The surface this binder covers is made mostly of loops, where cysteines and exposed hydrophobic side chains lie next to acidic ones, with a helix alongside. It belongs to a RING-type domain-containing protein from flowering plants (Mesangiospermae), and the sequence may represent just one domain. The binder is a 118-residue nanobody.

Target sequence: MLLSVFLALFLPCAGKGLSAAELSKLPEVAAKELPMGNECAVCLDDIEPEQIARRIPVCNHGFHIECADRWLAKHPFCPVCRGKIDRERLVVDPDGGDGEDSPV

Starting nanobody: QVQLQESGGGLVQAGGSLRLSCAASGSISSISNAGWYRQAPGKEREFVAAIFTGGSTIYADSVKGRFTISRDNAKNTVYLQMNSLKPEDTAVYYCAVAVRRSGIQAYWGQGTQVTVSS

Predicted structure:
């Protein structure tokens, strides 16, 4: 059934994705600064070098903000490598602890 | 309007090889970026490989070193060479193509079945 295949491809299955608050904590960088390149595998289009992109902390793959957020709201893992996003690491923000608090 | 036709799927023994083709036709002057995705029964769709206009390629970790994506721009065709096939590679494989003109949209094929038996 073409409609069933279409739904499986474009509509996410029931699952546990990132909340809007969690999505807002993910890194946003200019695409030219992405370590893994400025090609978005979600939409199969390039990200303009000066455009702000979403970077996945685990694997450093980058995506358009809208592409990444739409995927991650349903699937808490990288679209390319399936590296799982650790929500606990999202709350460990370097903005807080200073100097001597580094775990290293 | 763009039509995609996948071909090259089938039944193959583990360790074997298949070459998938995706031919684009219709109102398209050239393929820009293209990719392959797959979906096994009872699993979510997953990314397999992509090739971008500049020639860069991206592979899922599960297929890296075994699969090769390529394209022939003169034929508007994208290929997926699948070597050292495993039963875990059994899935319906879908081709997707992006058009770089205004309205960034991917077109999807109807899929081709790949079945790897031991």
């Amino acid at each position: 059934m073409l409609l069933s295949v279409f739904l499986a491809l474009f509509l996410p299955c029931a699952g546990k994705g990132l909340s809007a608050a969690e999505l807002s904590k993910l890194p946003e960088v200019a695409a030219k600064e992405l370590p893994m390149g400025n090609e978005c595998a979600v939409c199969l289009d390039d990200i303009e070098p000066e455009q702000i992109a979403r970077r996945i902390p685990v694997c450093n793959h980058g995506f358009h903000i809208e592409c990444a957020d739409r995927w991650l709201a349903k699937h808490p893992f990288c679209p390319v490598c399936r590296g799982k996003i650790d929500r606990e690491r999202l709350v460990v923000d370097p903005d807080g602890g200073d100097g001597e608090d580094s775990p290293v | 309007q763009v039509q995609l036709q996948e071909s090259g799927g089938g039944l193959v023994q583990a360790g074997g090889s298949l070459r998938l083709s995706c031919a684009a036709s219709g109102s398209i002057s050239s393929i820009s970026n293209a990719g392959w995705y797959r979906q096994a029964p009872g699993k979510e769709r997953e990314f397999v490989a992509a090739i971008f206009t500049g020639g860069s390629t991206i592979y899922a970790d599960s297929v890296k070193g075994r699969f090769t994506i390529s394209r022939d721009n003169a034929k508007n065709t994208v290929y997926l060479q699948m070597n050292s096939l495993k039963p875990e590679d059994t899935a319906v494989y879908y081709c997707a193509v992006a058009v770089r003109r205004s309205g960034i949209q991917a077109y999807w094929g109807q899929g081709t079945q790949v079945t790897v038996s031991s």

Residues are numbered sequentially along each chain, not by an antibody scheme. Every structure here is modelled, and every effect on binding is a computed judgement of the predicted interface rather than a measurement.

In the starting model, the binder's Asn33 (CDR1), Phe52 (CDR2) and Ala98 (CDR3) gather around target Leu44, while its Ser56 and Ile58 meet target Glu39. The framework takes part too: Tyr37 hydrogen-bonds to the backbone of target Ala41, Glu44 hydrogen-bonds to target His75, Phe47 lies against target Ala41 and Val80, and Asp61 touches target Cys81. Each mutant is built on the running best, initially this design, and compared with it. All mutations are in the binder.

The first mutant combines Ala50→Ser in CDR2 with Ile104→Gly in CDR3, and is expected to reduce affinity. Ala50 only grazes target Leu44, Ile104 has no consistent contact, and the mutant cannot be placed reliably on the target. A hydroxyl beside a leucine or a floppier CDR3 could be responsible, but the pair does not separate these possibilities.

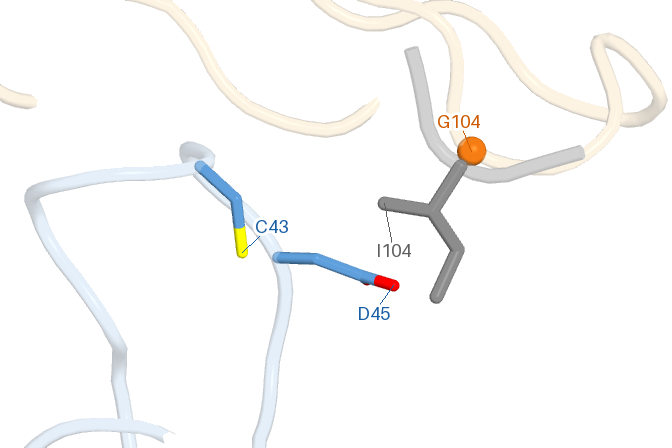
Ile104→Gly laid onto the earlier pose near target Cys43 and Asp45, with the old side chain in gray, the new one in orange and target residues in blue. Each close-up shows one of several predicted models, with close polar atoms joined by dashes; only those that persist from model to model count as bonds in the text.

Ile104→Val on its own is expected to leave affinity about the same. Neither side chain makes lasting contact with the target, so trimming one carbon while keeping a branched hydrophobic residue plausibly matters little. The running best keeps Ile104.

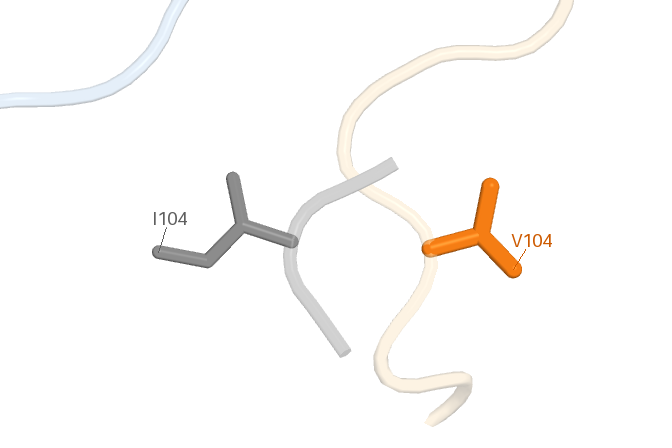
Ile104→Val, with the old binder laid onto the new pose and no target residue close enough to draw.

Ala98→Asp in CDR3 lowers predicted affinity. The alanine's methyl group rests against target Leu44, whereas the aspartate mutant has no dependable binding pose. A carboxylate is costly to strip of water, and probably makes a poor neighbour for both that leucine and the acidic target Asp45.

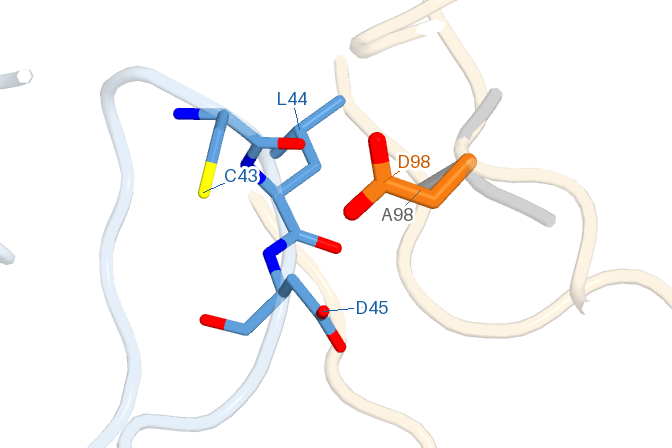
Ala98→Asp laid onto the earlier pose, beside target Cys43, Leu44 and Asp45.

With Arg100→Tyr, also in CDR3, affinity is expected to fall. Arg100 only brushes target Asp45, yet with tyrosine the model no longer settles on a complex. Charges act over a distance, so the arginine may complement this acidic region even without close contact.

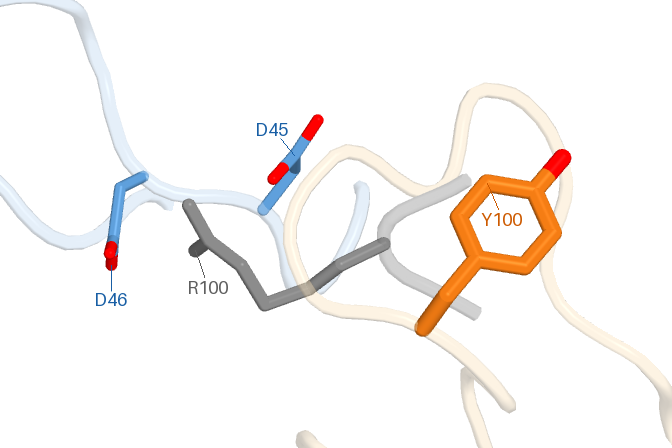
Arg100→Tyr near target Asp45 and Asp46.

Pairing Phe52→Asn in CDR2 with Val97→Met in CDR3 is expected to reduce affinity. The Phe52 ring spreads across target Glu39, Leu44 and Asp45, while Val97 just reaches target Leu44. The mutant's pose is uncertain. Exchanging a broad ring for a small polar amide is a likely cause, though the longer methionine may contribute.

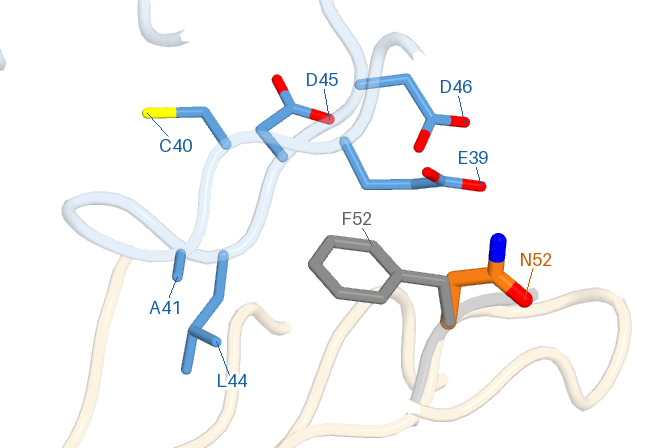
Phe52→Asn laid onto the earlier pose, with target Glu39, Leu44 and Asp45 among the residues around it.

Asn33→Gln in CDR1 is predicted to weaken binding. Asn33 both lies against target Leu44 and hydrogen-bonds to its backbone, and the glutamine version yields no trustworthy pose. The amide is retained but sits one carbon farther out. Since a backbone partner has little freedom to move, the extra length probably spoils the fit.

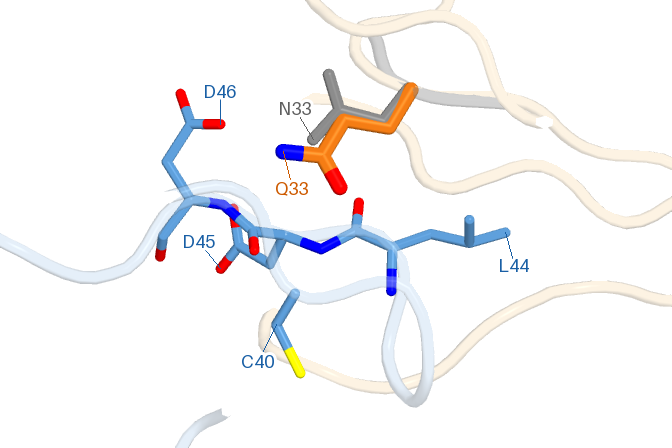
Asn33→Gln laid onto the earlier pose, near target Cys40, Leu44, Asp45 and Asp46.

For Ser56→Ala in CDR2, expected affinity is essentially unchanged. The serine hydrogen-bonds to target Glu39, and the alanine gives up that bond but still touches the same residue. A hydrogen bond that water can readily replace often adds little, which may be the case here. Ser56 stays.

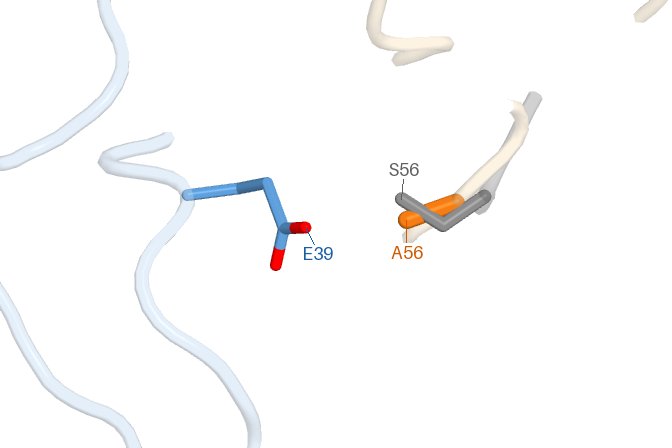
Ser56→Ala beside target Glu39.

Phe52→Met is expected to reduce affinity. The ring's contacts with target Glu39, Leu44 and Asp45 give way to a complex that cannot be modelled with confidence. Methionine is hydrophobic and of similar size, which suggests that this site also needs the flat, rigid shape of phenylalanine.

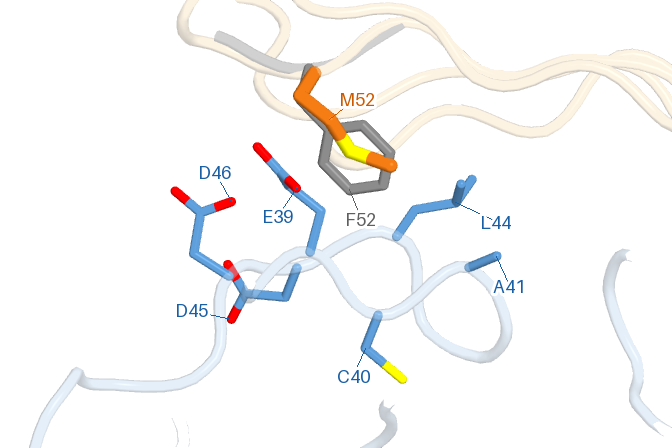
Phe52→Met laid onto the earlier pose, facing target residues that include Glu39, Leu44 and Asp45.

Together, Ala98→Gly and Gln105→Pro in CDR3 are expected to enhance affinity greatly. Gln105 has no regular partner, but Pro105 nestles against target Cys43 and Leu44. Gly98 touches those residues only lightly, where alanine pressed on the leucine, and the binder shifts its pose. Removing the methyl may make room while proline stiffens the loop and adds a nonpolar surface, although neither mutation can be credited alone. This mutant becomes the running best.

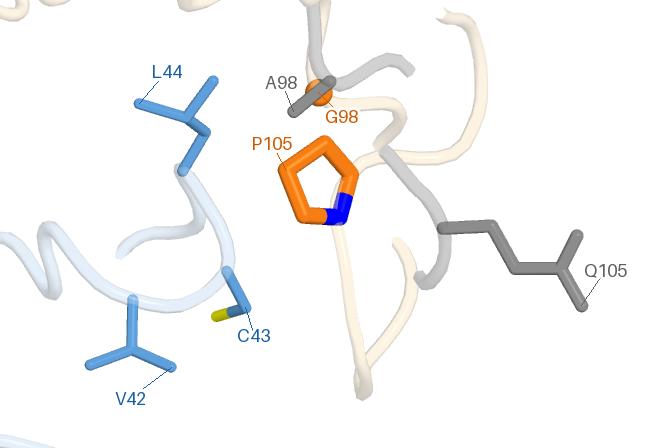
Gln105→Pro and Ala98→Gly next to target Val42, Cys43 and Leu44.

On this new background, Arg100→Gly is expected to reduce affinity. The light contact with target Asp45 disappears, and a new one between binder Phe52 and target Cys40 evidently does not compensate. Glycine, like tyrosine, removes the positive charge, so both results fit an electrostatic role for Arg100. Glycine may also loosen the loop.

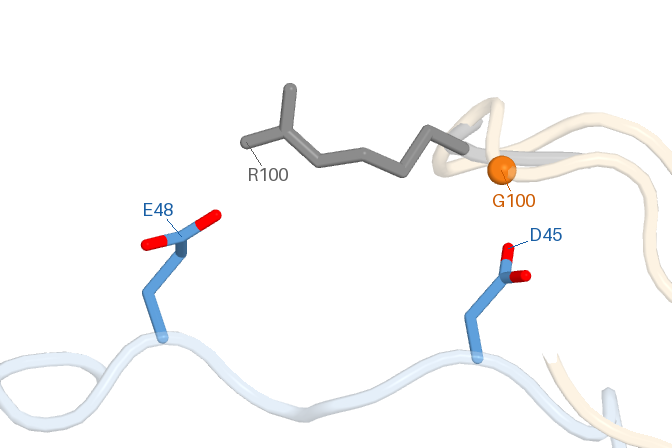
Arg100→Gly near target Asp45 and Glu48.

Combining Phe52→Arg with Gly98→Met brings a large drop in predicted affinity, and no convincing pose emerges. Arginine might seem suited to target Glu39 and Asp45, but it replaces a ring that also covers target Leu44. Methionine meanwhile adds bulk where glycine lies close to target Cys43 and Leu44. Either mutation could do the damage.

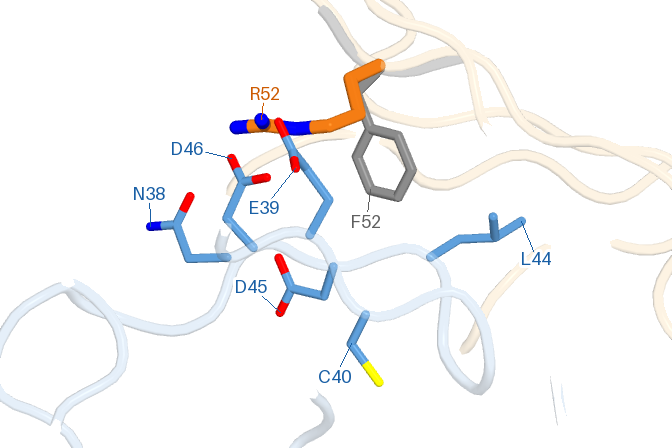
Phe52→Arg laid onto the earlier pose, near target Glu39, Leu44, Asp45 and Asp46.

Phe52→Pro is expected to reduce affinity sharply. With the phenyl ring gone from target Glu39, Leu44 and Asp45, the binder's placement becomes unreliable. Proline is probably too short to cover the same surface, and its constrained backbone could distort CDR2.

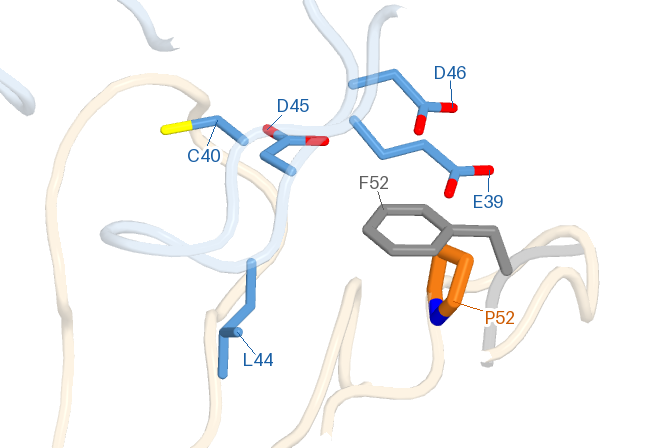
Phe52→Pro with target Glu39, Cys40, Leu44, Asp45 and Asp46.

A large loss of affinity is predicted for Pro105→Phe. Proline sits against target Cys43 and Leu44, whereas phenylalanine meets target Arg70 instead, and binder Asp61 loses touch with target Cys81. That distant change suggests the binder is displaced. Position 105 seems to need proline's compact shape or backbone constraint more than extra hydrophobic area.

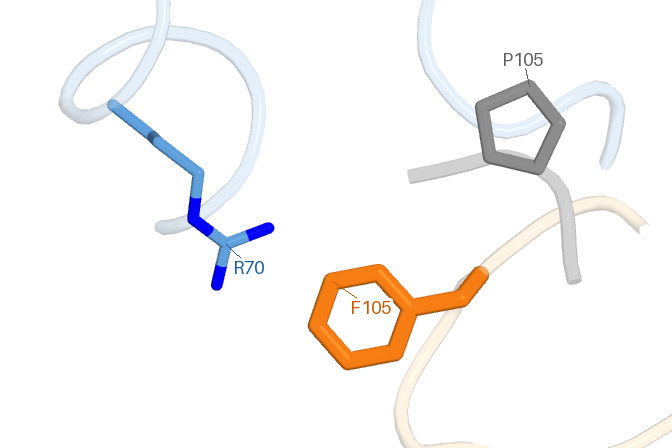
Pro105→Phe beside target Arg70, with the old binder laid onto the new pose.

Gly35→Val in CDR1, made along with Ser102→Thr in CDR3, is expected to reduce affinity substantially. Gly35 skims target Leu44 and Ser102 skims target Asp45, while the mutant finds no well-defined pose. Both mutations introduce a side chain that branches next to the backbone. Valine may crowd the leucine, but its effect cannot be separated from the threonine's.

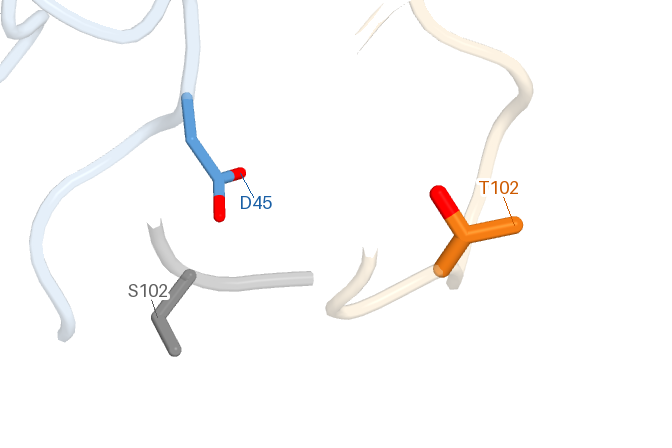
Ser102→Thr laid onto the earlier pose, near target Asp45.

With Phe52→His, expected affinity falls steeply. The model cannot confidently position this mutant, although histidine keeps a flat aromatic ring. Being smaller and more polar, that ring is probably a poorer cover for target Leu44 and the nonpolar portions of target Glu39 and Asp45.

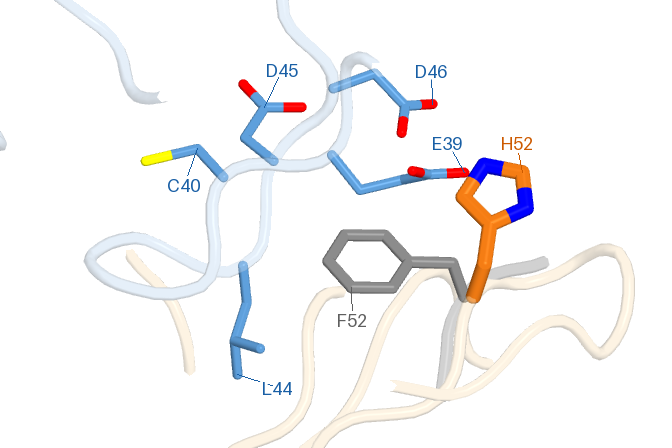
Phe52→His laid onto the earlier pose, close to target Glu39, Leu44 and Asp45.

The CDR2 pair Phe52→Trp and Ile58→Asp is expected to reduce affinity severely, and leaves the pose unresolved. Tryptophan may be too large for the place Phe52 occupies over target Glu39, Leu44 and Asp45. Aspartate replaces a hydrophobic contact with target Val80 and puts a negative charge near target Glu39. Because the two come together, this does not show that tryptophan alone would be rejected.

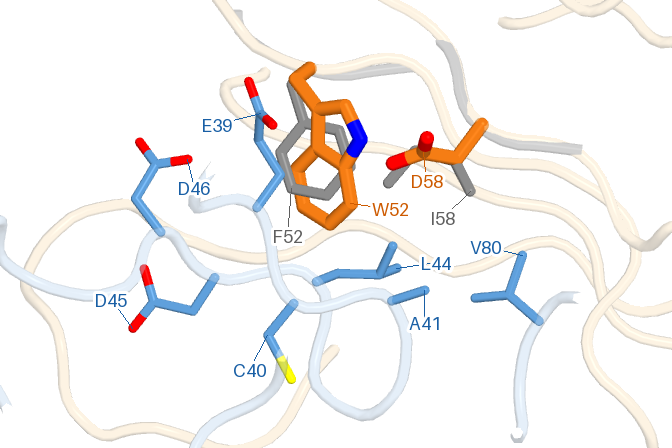
Phe52→Trp and Ile58→Asp laid onto the earlier pose, with target Glu39, Leu44, Asp45 and Val80 nearby.

Ala34→Val in CDR1 is expected to enhance affinity. Both residues make only glancing contact with target Leu44, so the contacts do not explain the gain. Valine might fill space within the nanobody and steady the neighbouring Asn33, but that is conjecture. Val34 joins Gly98 and Pro105 in the running best.

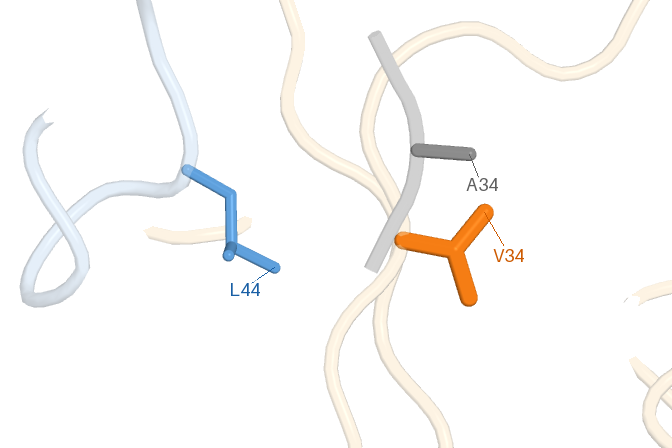
Ala34→Val near target Leu44.

Gly98→Asp causes a large fall in expected affinity. Where glycine lightly touches target Cys43 and Leu44, aspartate presses on the leucine and brings its charge close to target Asp45. Binder Arg101 gains a contact with that target aspartate, but binder Tyr37 loses one with target Leu44. Charge repulsion and crowding are the likely costs, consistent with the earlier Ala98→Asp result.

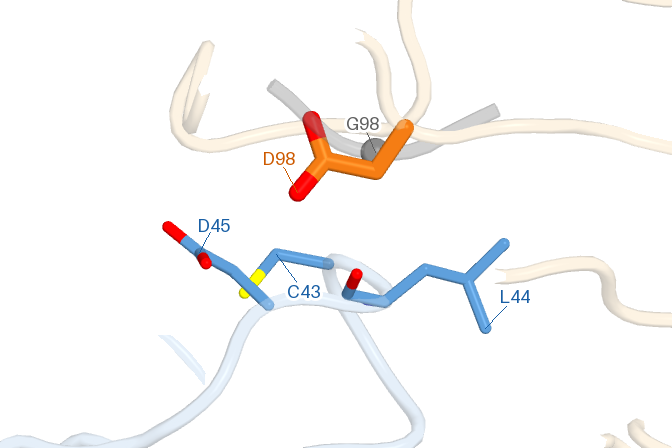
Gly98→Asp beside target Cys43, Leu44 and Asp45.

Ser102→Arg is expected to enhance affinity. In the running best, Ser102 has no persistent contact. Arginine forms a salt bridge with target Asp45, lies along target His64, Glu66 and Cys67, and makes a backbone hydrogen bond with target Arg70. Elsewhere, binder Arg100 gains a backbone hydrogen bond with target Asp45, and binder Ile58 regains contact with target Glu39. The long, positive side chain appears to suit this acidic area while extending the interface onto the helix. The mutation is kept.

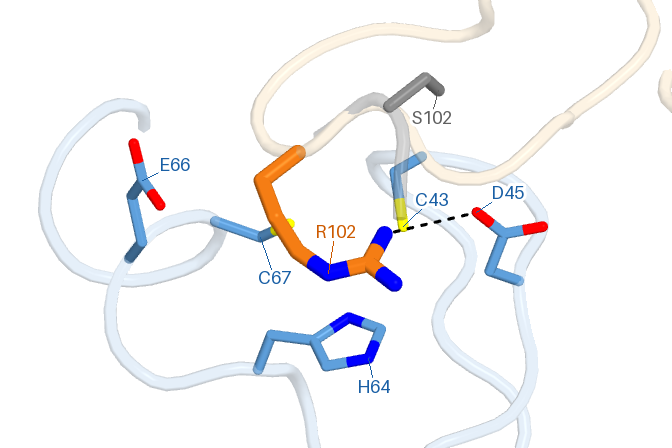
Ser102→Arg with target Cys43, Asp45, His64, Glu66 and Cys67, the old binder laid onto the new pose.

That mutant is the best design overall, carrying Ala34→Val, Ala98→Gly, Ser102→Arg and Gln105→Pro. Its interface is modelled with confidence, and its predicted affinity is far higher than that of the starting nanobody.

Final nanobody: QVQLQESGGGLVQAGGSLRLSCAASGSISSISNVGWYRQAPGKEREFVAAIFTGGSTIYADSVKGRFTISRDNAKNTVYLQMNSLKPEDTAVYYCAVGVRRRGIPAYWGQGTQVTVSS

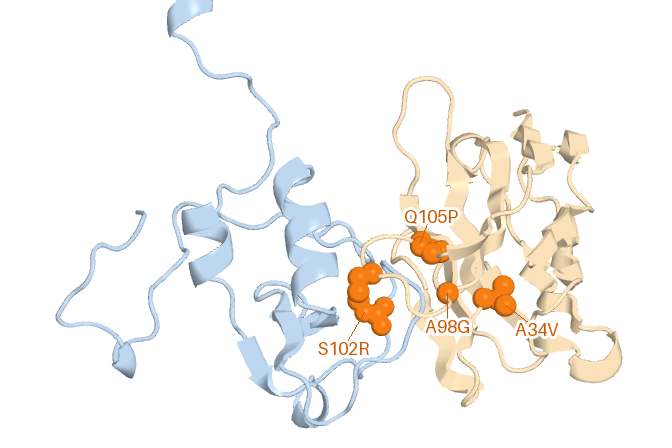
The whole final complex, with the target in pale blue, the binder in pale orange and the side chains that differ from the start as orange spheres.

For this target, the predictions favor a close fit around its Leu44. The binder supplies this with Phe52 as a flat hydrophobic cover, Asn33 as a short amide that reaches the target backbone, and compact Pro105 paired with Gly98 against target Cys43 and Leu44. Valine is preferred to alanine at binder position 34, for reasons the contacts leave open. Near target Asp45, the predictions favor positive charge, with arginine at binder positions 100 and 102.

The modelled interface also rests on contacts that are never tested singly. Binder Tyr37, Phe47 and Ile58 meet the target's nonpolar Ala41, Leu44 and Val80, and binder Asp61 touches target Cys81. Binder Glu44 hydrogen-bonds to target His75, and binder Glu46 forms a salt bridge with target Arg82. Binder positions 56 and 104 appear to tolerate modest trimming.

The predictions argue against replacing the binder's Phe52, lengthening Asn33, putting a bulky ring at position 105, removing the charge at position 100 or placing an acid at position 98. What they favor is precisely sized side chains around the target's leucine, and long, basic ones reaching the acidic surface beside it.